The target is ArsD, the arsenical resistance operon trans-acting repressor from Eubacteriaceae: MSKVEIFDPAMCCSTGVCGPGVDPELLRMATMVSNLVKLHKDVIRHNLSEEPQVYVDNAEVNTVLLNEGADSLPITLVDGEVYRKGSYPSNEELMEWTGTDRSEMAMAMLQEKLSKSSCCCGGDKGGDGGCCG

The starting design was a 63-residue minibinder: NNHFYKYIKKKFKKAIKSFARLIKKYYYEAKKSPKNNKEYKQKIKLYIILFREFIAEHIKILQ

Folding the sequences together gives this model.
Amino acid sequence: MSKVEIFDPAMCCSTGVCGPGVDPELLRMATMVSNLVKLHKDVIRHNLSEEPQVYVDNAEVNTVLLNEGADSLPITLVDGEVYRKGSYPSNEELMEWTGTDRSEMAMAMLQEKLSKSSCCCGGDKGGDGGCCG
Amino acid sequence: NNHFYKYIKKKFKKAIKSFARLIKKYYYEAKKSPKNNKEYKQKIKLYIILFREFIAEHIKILQ
């Protein structure tokens, strides 16, 4: 399982829902990173307005910024090495780098829905040998 | 609307102060070590690159 760090460009919010417009790519990224964090994967997003020092102090990121300027953002590092710049990674790339299977993610989403059913084994019948036994 | 706009303006002011402090810090570090200040000058350049992009993105909001 690798550590994935995403260095966002300047933006008013990381969710892609900023005022009148919705940026579907930012919304996709926010959703995917949230899901990976729920699965306890090592994924971090860095915010330019709150963490500019992280960009400047990272040798891989600062080299890209010096050579290519801010248009190189977003920059994605996997275990400290640049794997993508100028665009966000795909969902498949994120799952691959974090070691996340589609079944693992689908299971977590399914378990979230099942937890709403109050997890009462035997349910409304009681003692019939259902989920609670 | 006005709540979202006020939130963005507040974050913008905080970020400006943060950038200014960092640039000023390395400006003075570079002055203290004029013969060995390449790293400090590089950090100043980097912060200016990032600051310009941050400003360009948020100037529209302030108008």

The site combined a helical patch of ArsD, including Pro52, Val56, Leu65 and Leu66, with loops carrying Ala10 to Cys12 and Leu48 to Glu50. The binder's second helix made most of the contacts, and its first helix reached toward the loops. All structures and effects here came from computer predictions, with nothing measured. Each mutant was compared with the best design so far, called the reference.

Together, Gln42→Phe and Tyr47→Phe in the binder's second helix were predicted to disfavor binding. Gln42 had rested on target Leu66, and Tyr47 on target Pro52, Gln53 and Val56. Both mutations removed polar groups, but the mutant could not be placed reliably on ArsD, so the cause stayed unclear.

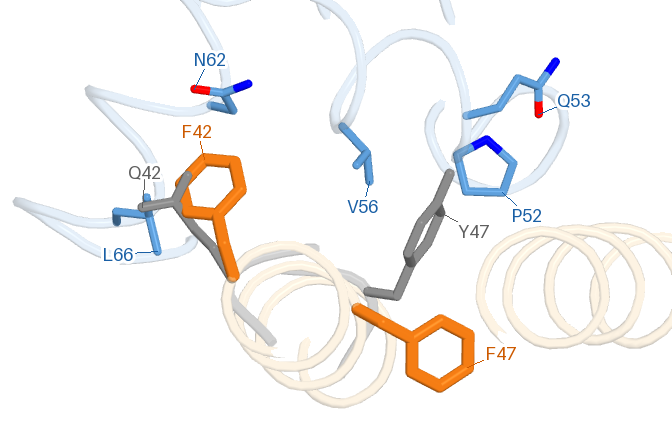
Tyr47→Phe and Gln42→Phe near target Pro52, Gln53, Val56 and Leu66, with old side chains gray, new ones orange and target residues blue. Throughout, dashed lines are the polar contacts of just the one model drawn; the text counts only contacts that most of the models share.

My read on Phe4→Met, Ala15→Tyr and Gln42→Tyr was a large loss in predicted affinity. Phe4 had lain against target Cys18 and Gly19, while Ala15 only grazed target Ser49. Losing one ring or making room for two others could have been costly, but there was no trustworthy pose to tell.

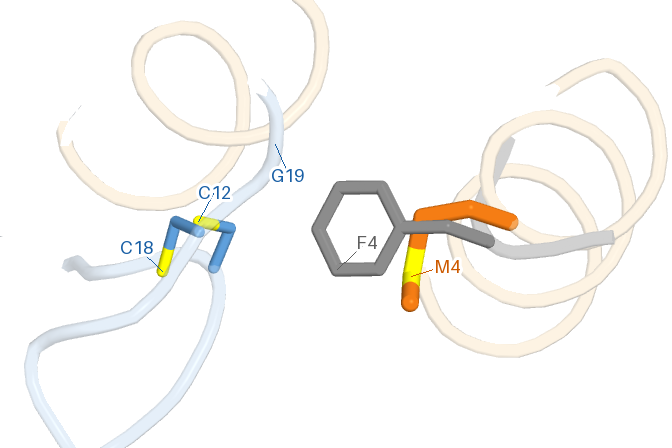
Phe4→Met, laid onto the earlier design's pose, near target Cys12, Cys18 and Gly19.

Computationally, the binder carrying Glu53→Asp bound far less favorably than the reference. Glu53 had touched target Ala70, close to the negative charge of target Asp71. Aspartate keeps the acid on a shorter arm, which may have placed it awkwardly in this design, though the new arrangement was too uncertain to check.

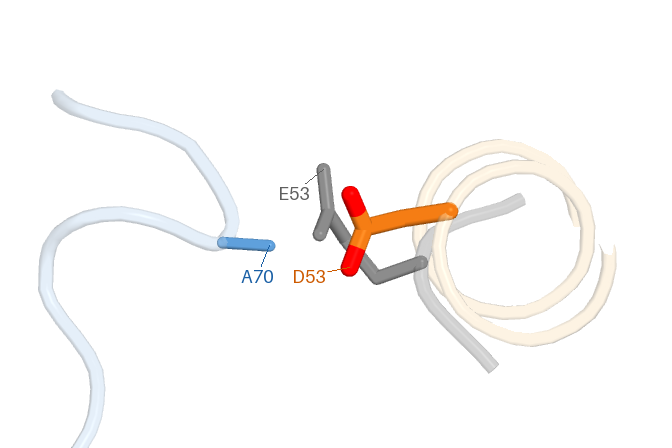
Glu53→Asp beside target Ala70.

Phe4→His, Lys43→Met and Glu53→Tyr rendered the binder less potent in the prediction. The set removed an acid from beside target Asp71, but also the charge behind Lys43's salt bridge to target Asp57. With three mutations and no dependable complex, their effects could not be separated.

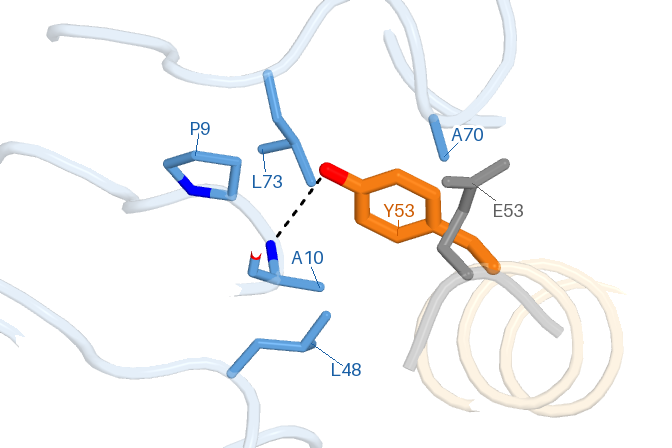
Glu53→Tyr among target Pro9, Ala10, Leu48, Ala70 and Leu73.

Ala15→Glu, in the first helix, had a neutral influence on predicted binding. Like the alanine, the glutamate merely brushed target Ser49, so its charge apparently found little to do. Binder Leu50 picked up a contact with target Pro52, but the starting design remained the reference.

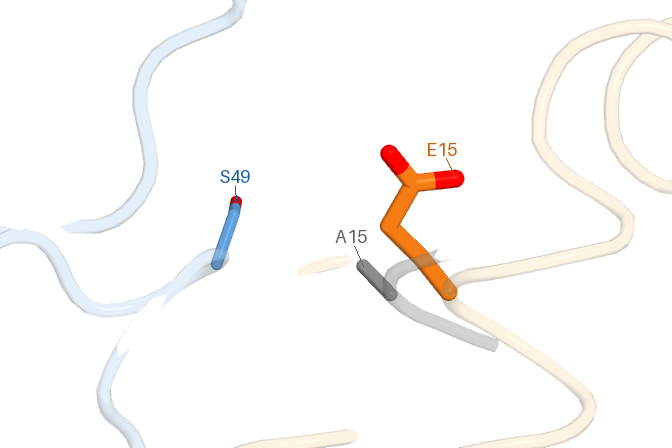
Ala15→Glu beside target Ser49.

For Leu22→Met, Tyr47→Glu and Leu50→Glu, the computed verdict was a steep drop in affinity. Leu22 had been marginal, but Tyr47 had covered target Pro52 and Val56, and Leu50 had nestled against target Leu48, Tyr55 and Leu65. No convincing pose emerged. Burying two acids against such an oily surface would cost them their water, a plausible source of the penalty.

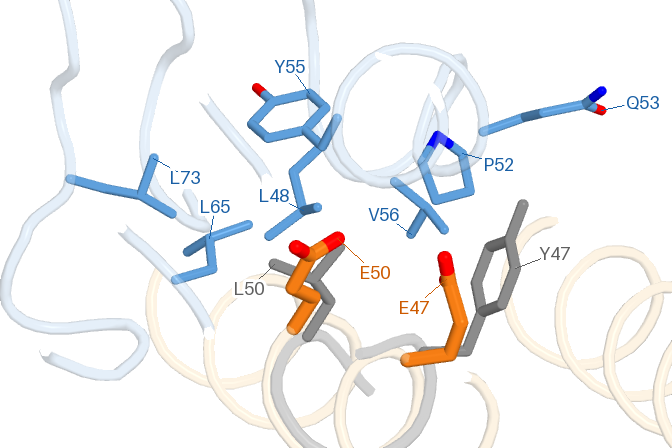
Leu50→Glu and Tyr47→Glu, laid onto the earlier design's pose, near target Leu48, Pro52, Tyr55, Val56 and Leu65.

With Ile8→Leu, Ile16→Tyr and Ile49→Leu, the modelled binder bound more favorably and became the new reference. Leu49 kept the contacts with target Gly69 and Ala70, Leu8 loosened its touch on target Cys12, and position 16 had no consistent partner before or after. Binder His58 gained target Cys12, while binder Gln42 left target Leu66. These shifts did not explain the gain, although leucine does suit a helix better than isoleucine.

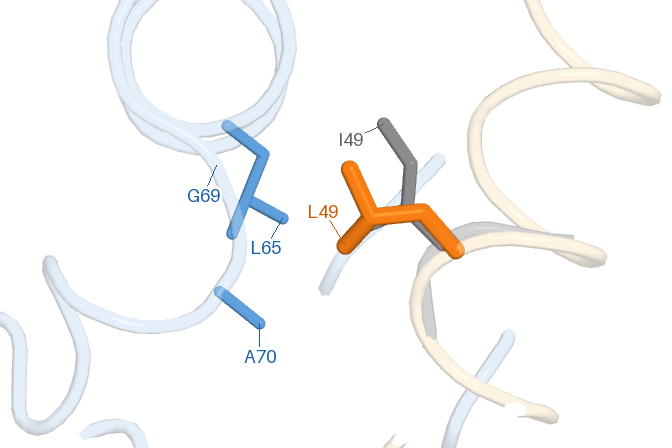
Ile49→Leu near target Leu65, Gly69 and Ala70.

Leu50→Tyr was predicted to make the binder far less potent, and left it without a credible position on ArsD. The leucine had fitted among target Leu48, Tyr55 and Leu65. A long, rigid ring tipped with a hydroxyl was probably too bulky or too polar for that spot.

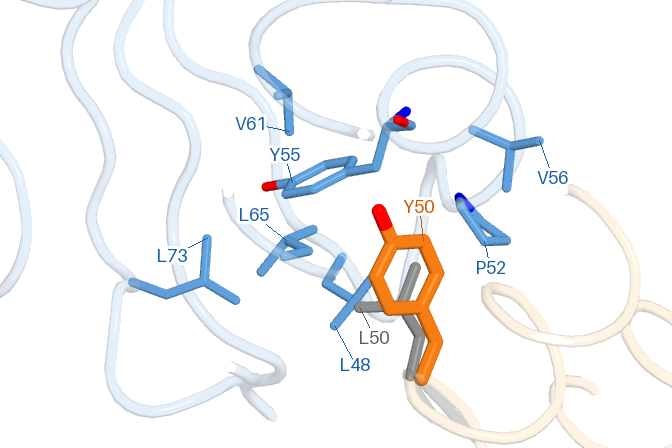
Leu50→Tyr among target Leu48, Pro52, Tyr55, Val56 and Leu65.

Ser18→Leu, in the first helix, favored binding in the model and was carried forward. The serine had made no lasting contact, whereas the leucine reached target Pro52, already flanked by binder Phe19 and Tyr47. Covering more of that nonpolar ring likely drove the gain. Binder Gln42 also returned to target Leu66, and binder His58 let go of target Cys12.

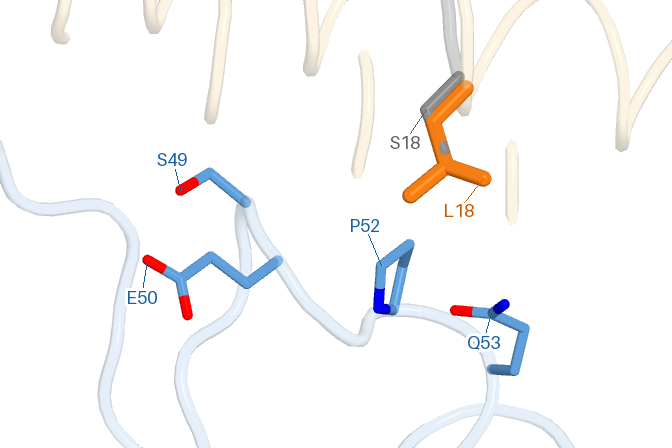
Ser18→Leu near target Ser49, Glu50, Pro52 and Gln53.

I read Leu8→Phe with Ala15→Gln as a probable loss in computed affinity. Gln15 kept the contact with target Ser49 and added a hydrogen bond to target Glu50. However, Phe8 lost the leucine's hold on target Cys12, binder Phe4 came off target Cys18 and Gly19, and binder Leu50 came off target Leu65. The lost packing seems to have outweighed the new bond.

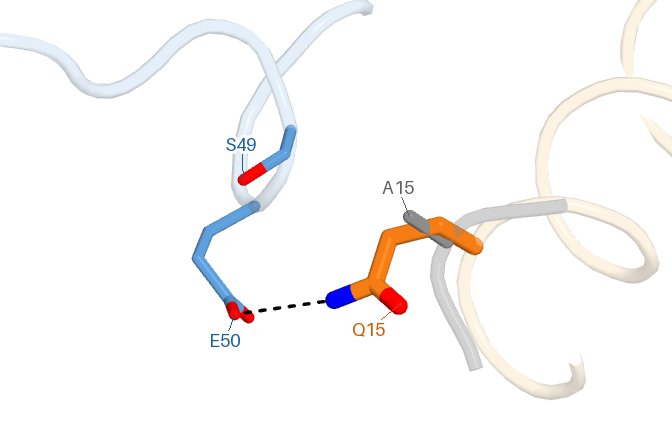
Ala15→Gln beside target Ser49 and Glu50.

Computationally, the Tyr47→Leu mutant bound less well than the reference. Leucine still met target Pro52 and Val56 but no longer target Gln53. Binder Leu22 gained target Pro52, and binder Tyr26 met target Val56 and hydrogen-bonded to target Asp57. Even so, the broad tyrosine ring apparently served this surface better.

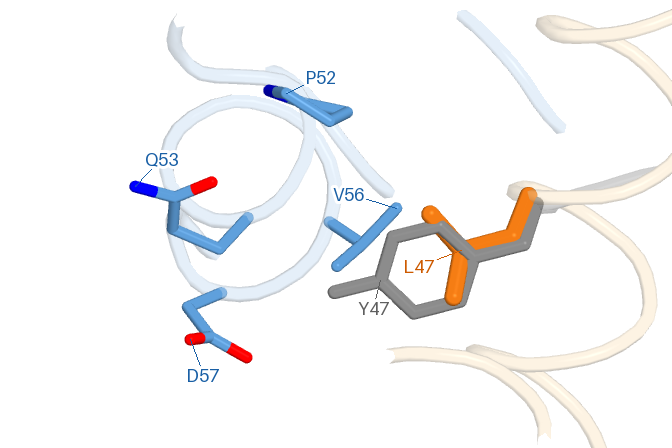
Tyr47→Leu near target Pro52, Gln53, Val56 and Asp57.

Lys45→Trp and Tyr47→Met left the binder less potent in the prediction. Trp45 lay on target Leu66 as the lysine had, while binder Leu49 lost target Ala70. Met47 behaved like the leucine, missing target Gln53 as binder Tyr26 stepped in. That echo points toward position 47, though the tryptophan may have contributed.

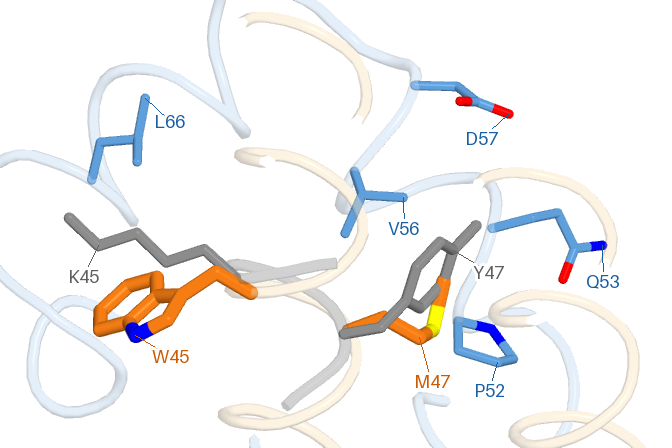
Tyr47→Met and Lys45→Trp near target Pro52, Gln53, Val56, Asp57 and Leu66.

Leu8→Ile, restoring the starting residue, was neutral for predicted binding, and Leu8 stayed. Both isomers sat against target Cys12. This suggests that the earlier three-mutation gain owed more to position 16 or 49.

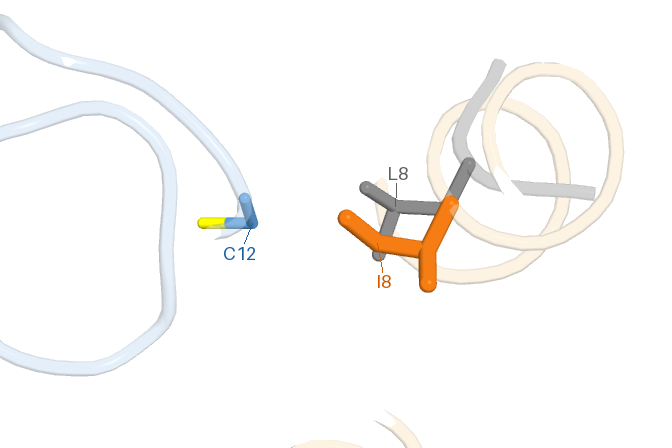
Leu8→Ile beside target Cys12.

My read on Ala15→Ser with His58→Trp was a gain in predicted affinity, and this mutant became the reference. Ser15 kept the contact with target Ser49 and added a hydrogen bond to its backbone. His58 had only skimmed target Met11, but Trp58 spread over target Met11 and Cys12 and also hydrogen-bonded to target Ser49. Binder Glu53 gained target Leu48 and binder Phe54 gained target Ala10, while binder Leu50 lost target Tyr55. Tryptophan's wide ring and donor NH suit a loop surface mixing sulfur-containing and polar groups, but neither mutation was tested alone.

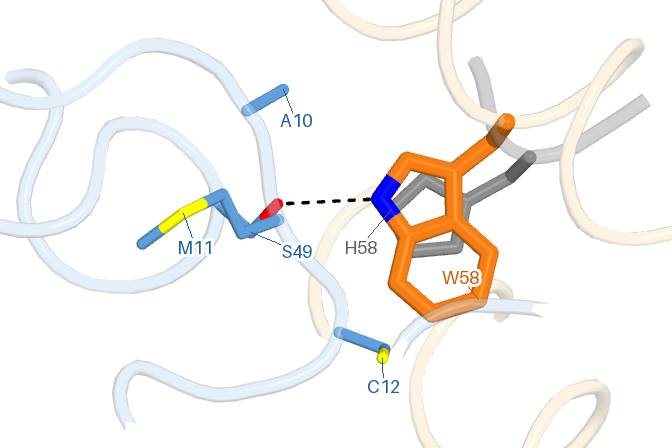
His58→Trp near target Ala10, Met11, Cys12 and Ser49.

In the model, the binder carrying Phe4→Tyr, Glu53→Asp and Ala56→Arg bound comparably to the reference and was not kept. Tyr4 traded packing on target Gly19 for a hydrogen bond to the backbone of target Cys18. Asp53 kept target Ala70 but lost target Leu48, and still sat near target Asp71. Arg56, replacing an alanine with no steady partner, formed a salt bridge to that target aspartate. This bridge, or the improved interface elsewhere, may explain why Glu53→Asp was tolerated this time.

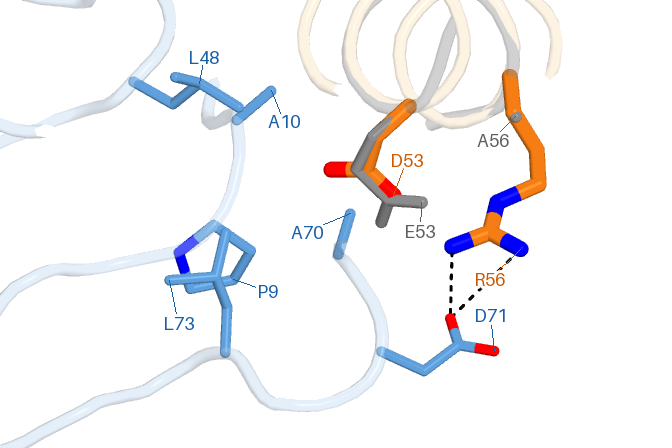
Glu53→Asp and Ala56→Arg near target Leu48, Ala70 and Asp71.

Phe4→Tyr alone made the binder neither more nor less potent in the prediction. The ring moved from target Gly19 to target Cys18 and again hydrogen-bonded to its backbone. It looked like an even exchange, and Phe4 stayed.

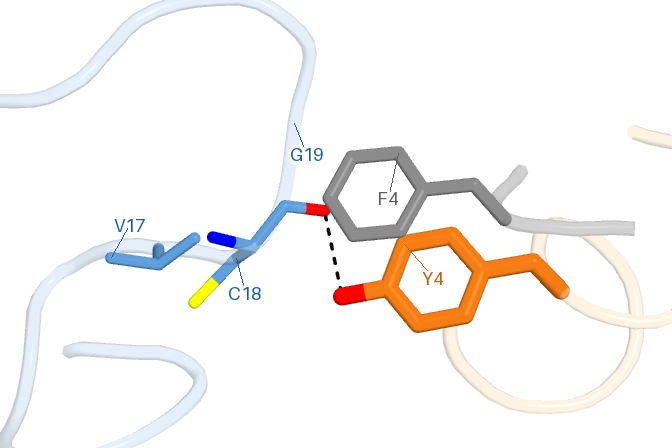
Phe4→Tyr near target Val17, Cys18 and Gly19.

The best design carried Ile8→Leu, Ala15→Ser, Ile16→Tyr, Ser18→Leu, Ile49→Leu and His58→Trp. It had a confidently modelled interface and was predicted to bind far better than the start: NNHFYKYLKKKFKKSYKLFARLIKKYYYEAKKSPKNNKEYKQKIKLYILLFREFIAEWIKILQ

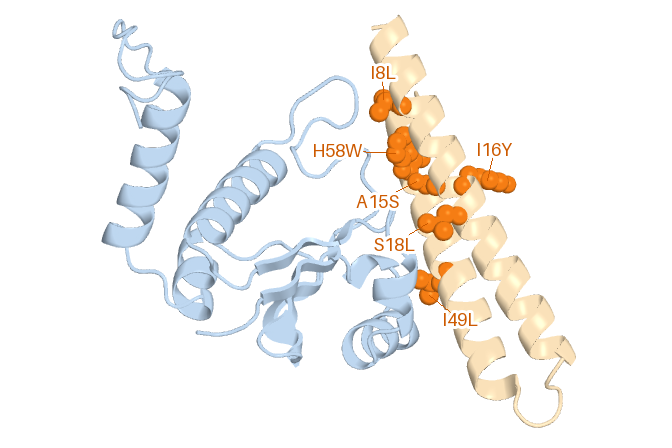
The final complex, with ArsD pale blue, the binder pale orange and side chains that differ from the start as orange spheres.

On ArsD's helical patch, the predictions favor close nonpolar packing. That means binder Leu50 against target Leu48 and Leu65, Tyr47 across target Pro52, Gln53 and Val56, and Leu18 joining Phe19 on target Pro52. Binder Leu46 and Leu49 extend this surface, with salt bridges from binder Lys11 to target Glu50 and binder Lys43 to target Asp57, though none of those four was tested alone.

At the loops, the predictions favor leucine or isoleucine at binder position 8, either phenylalanine or tyrosine at 4, and the pairing of a small hydrogen-bonding Ser15 with a large Trp58 around target Ser49. They argue against tyrosine at binder position 50, aliphatic replacements for Tyr47 and, less directly, acids at either position. Shortening binder Glu53 to aspartate was risky on its own, and an added hydrogen bond or salt bridge did not by itself guarantee stronger predicted binding.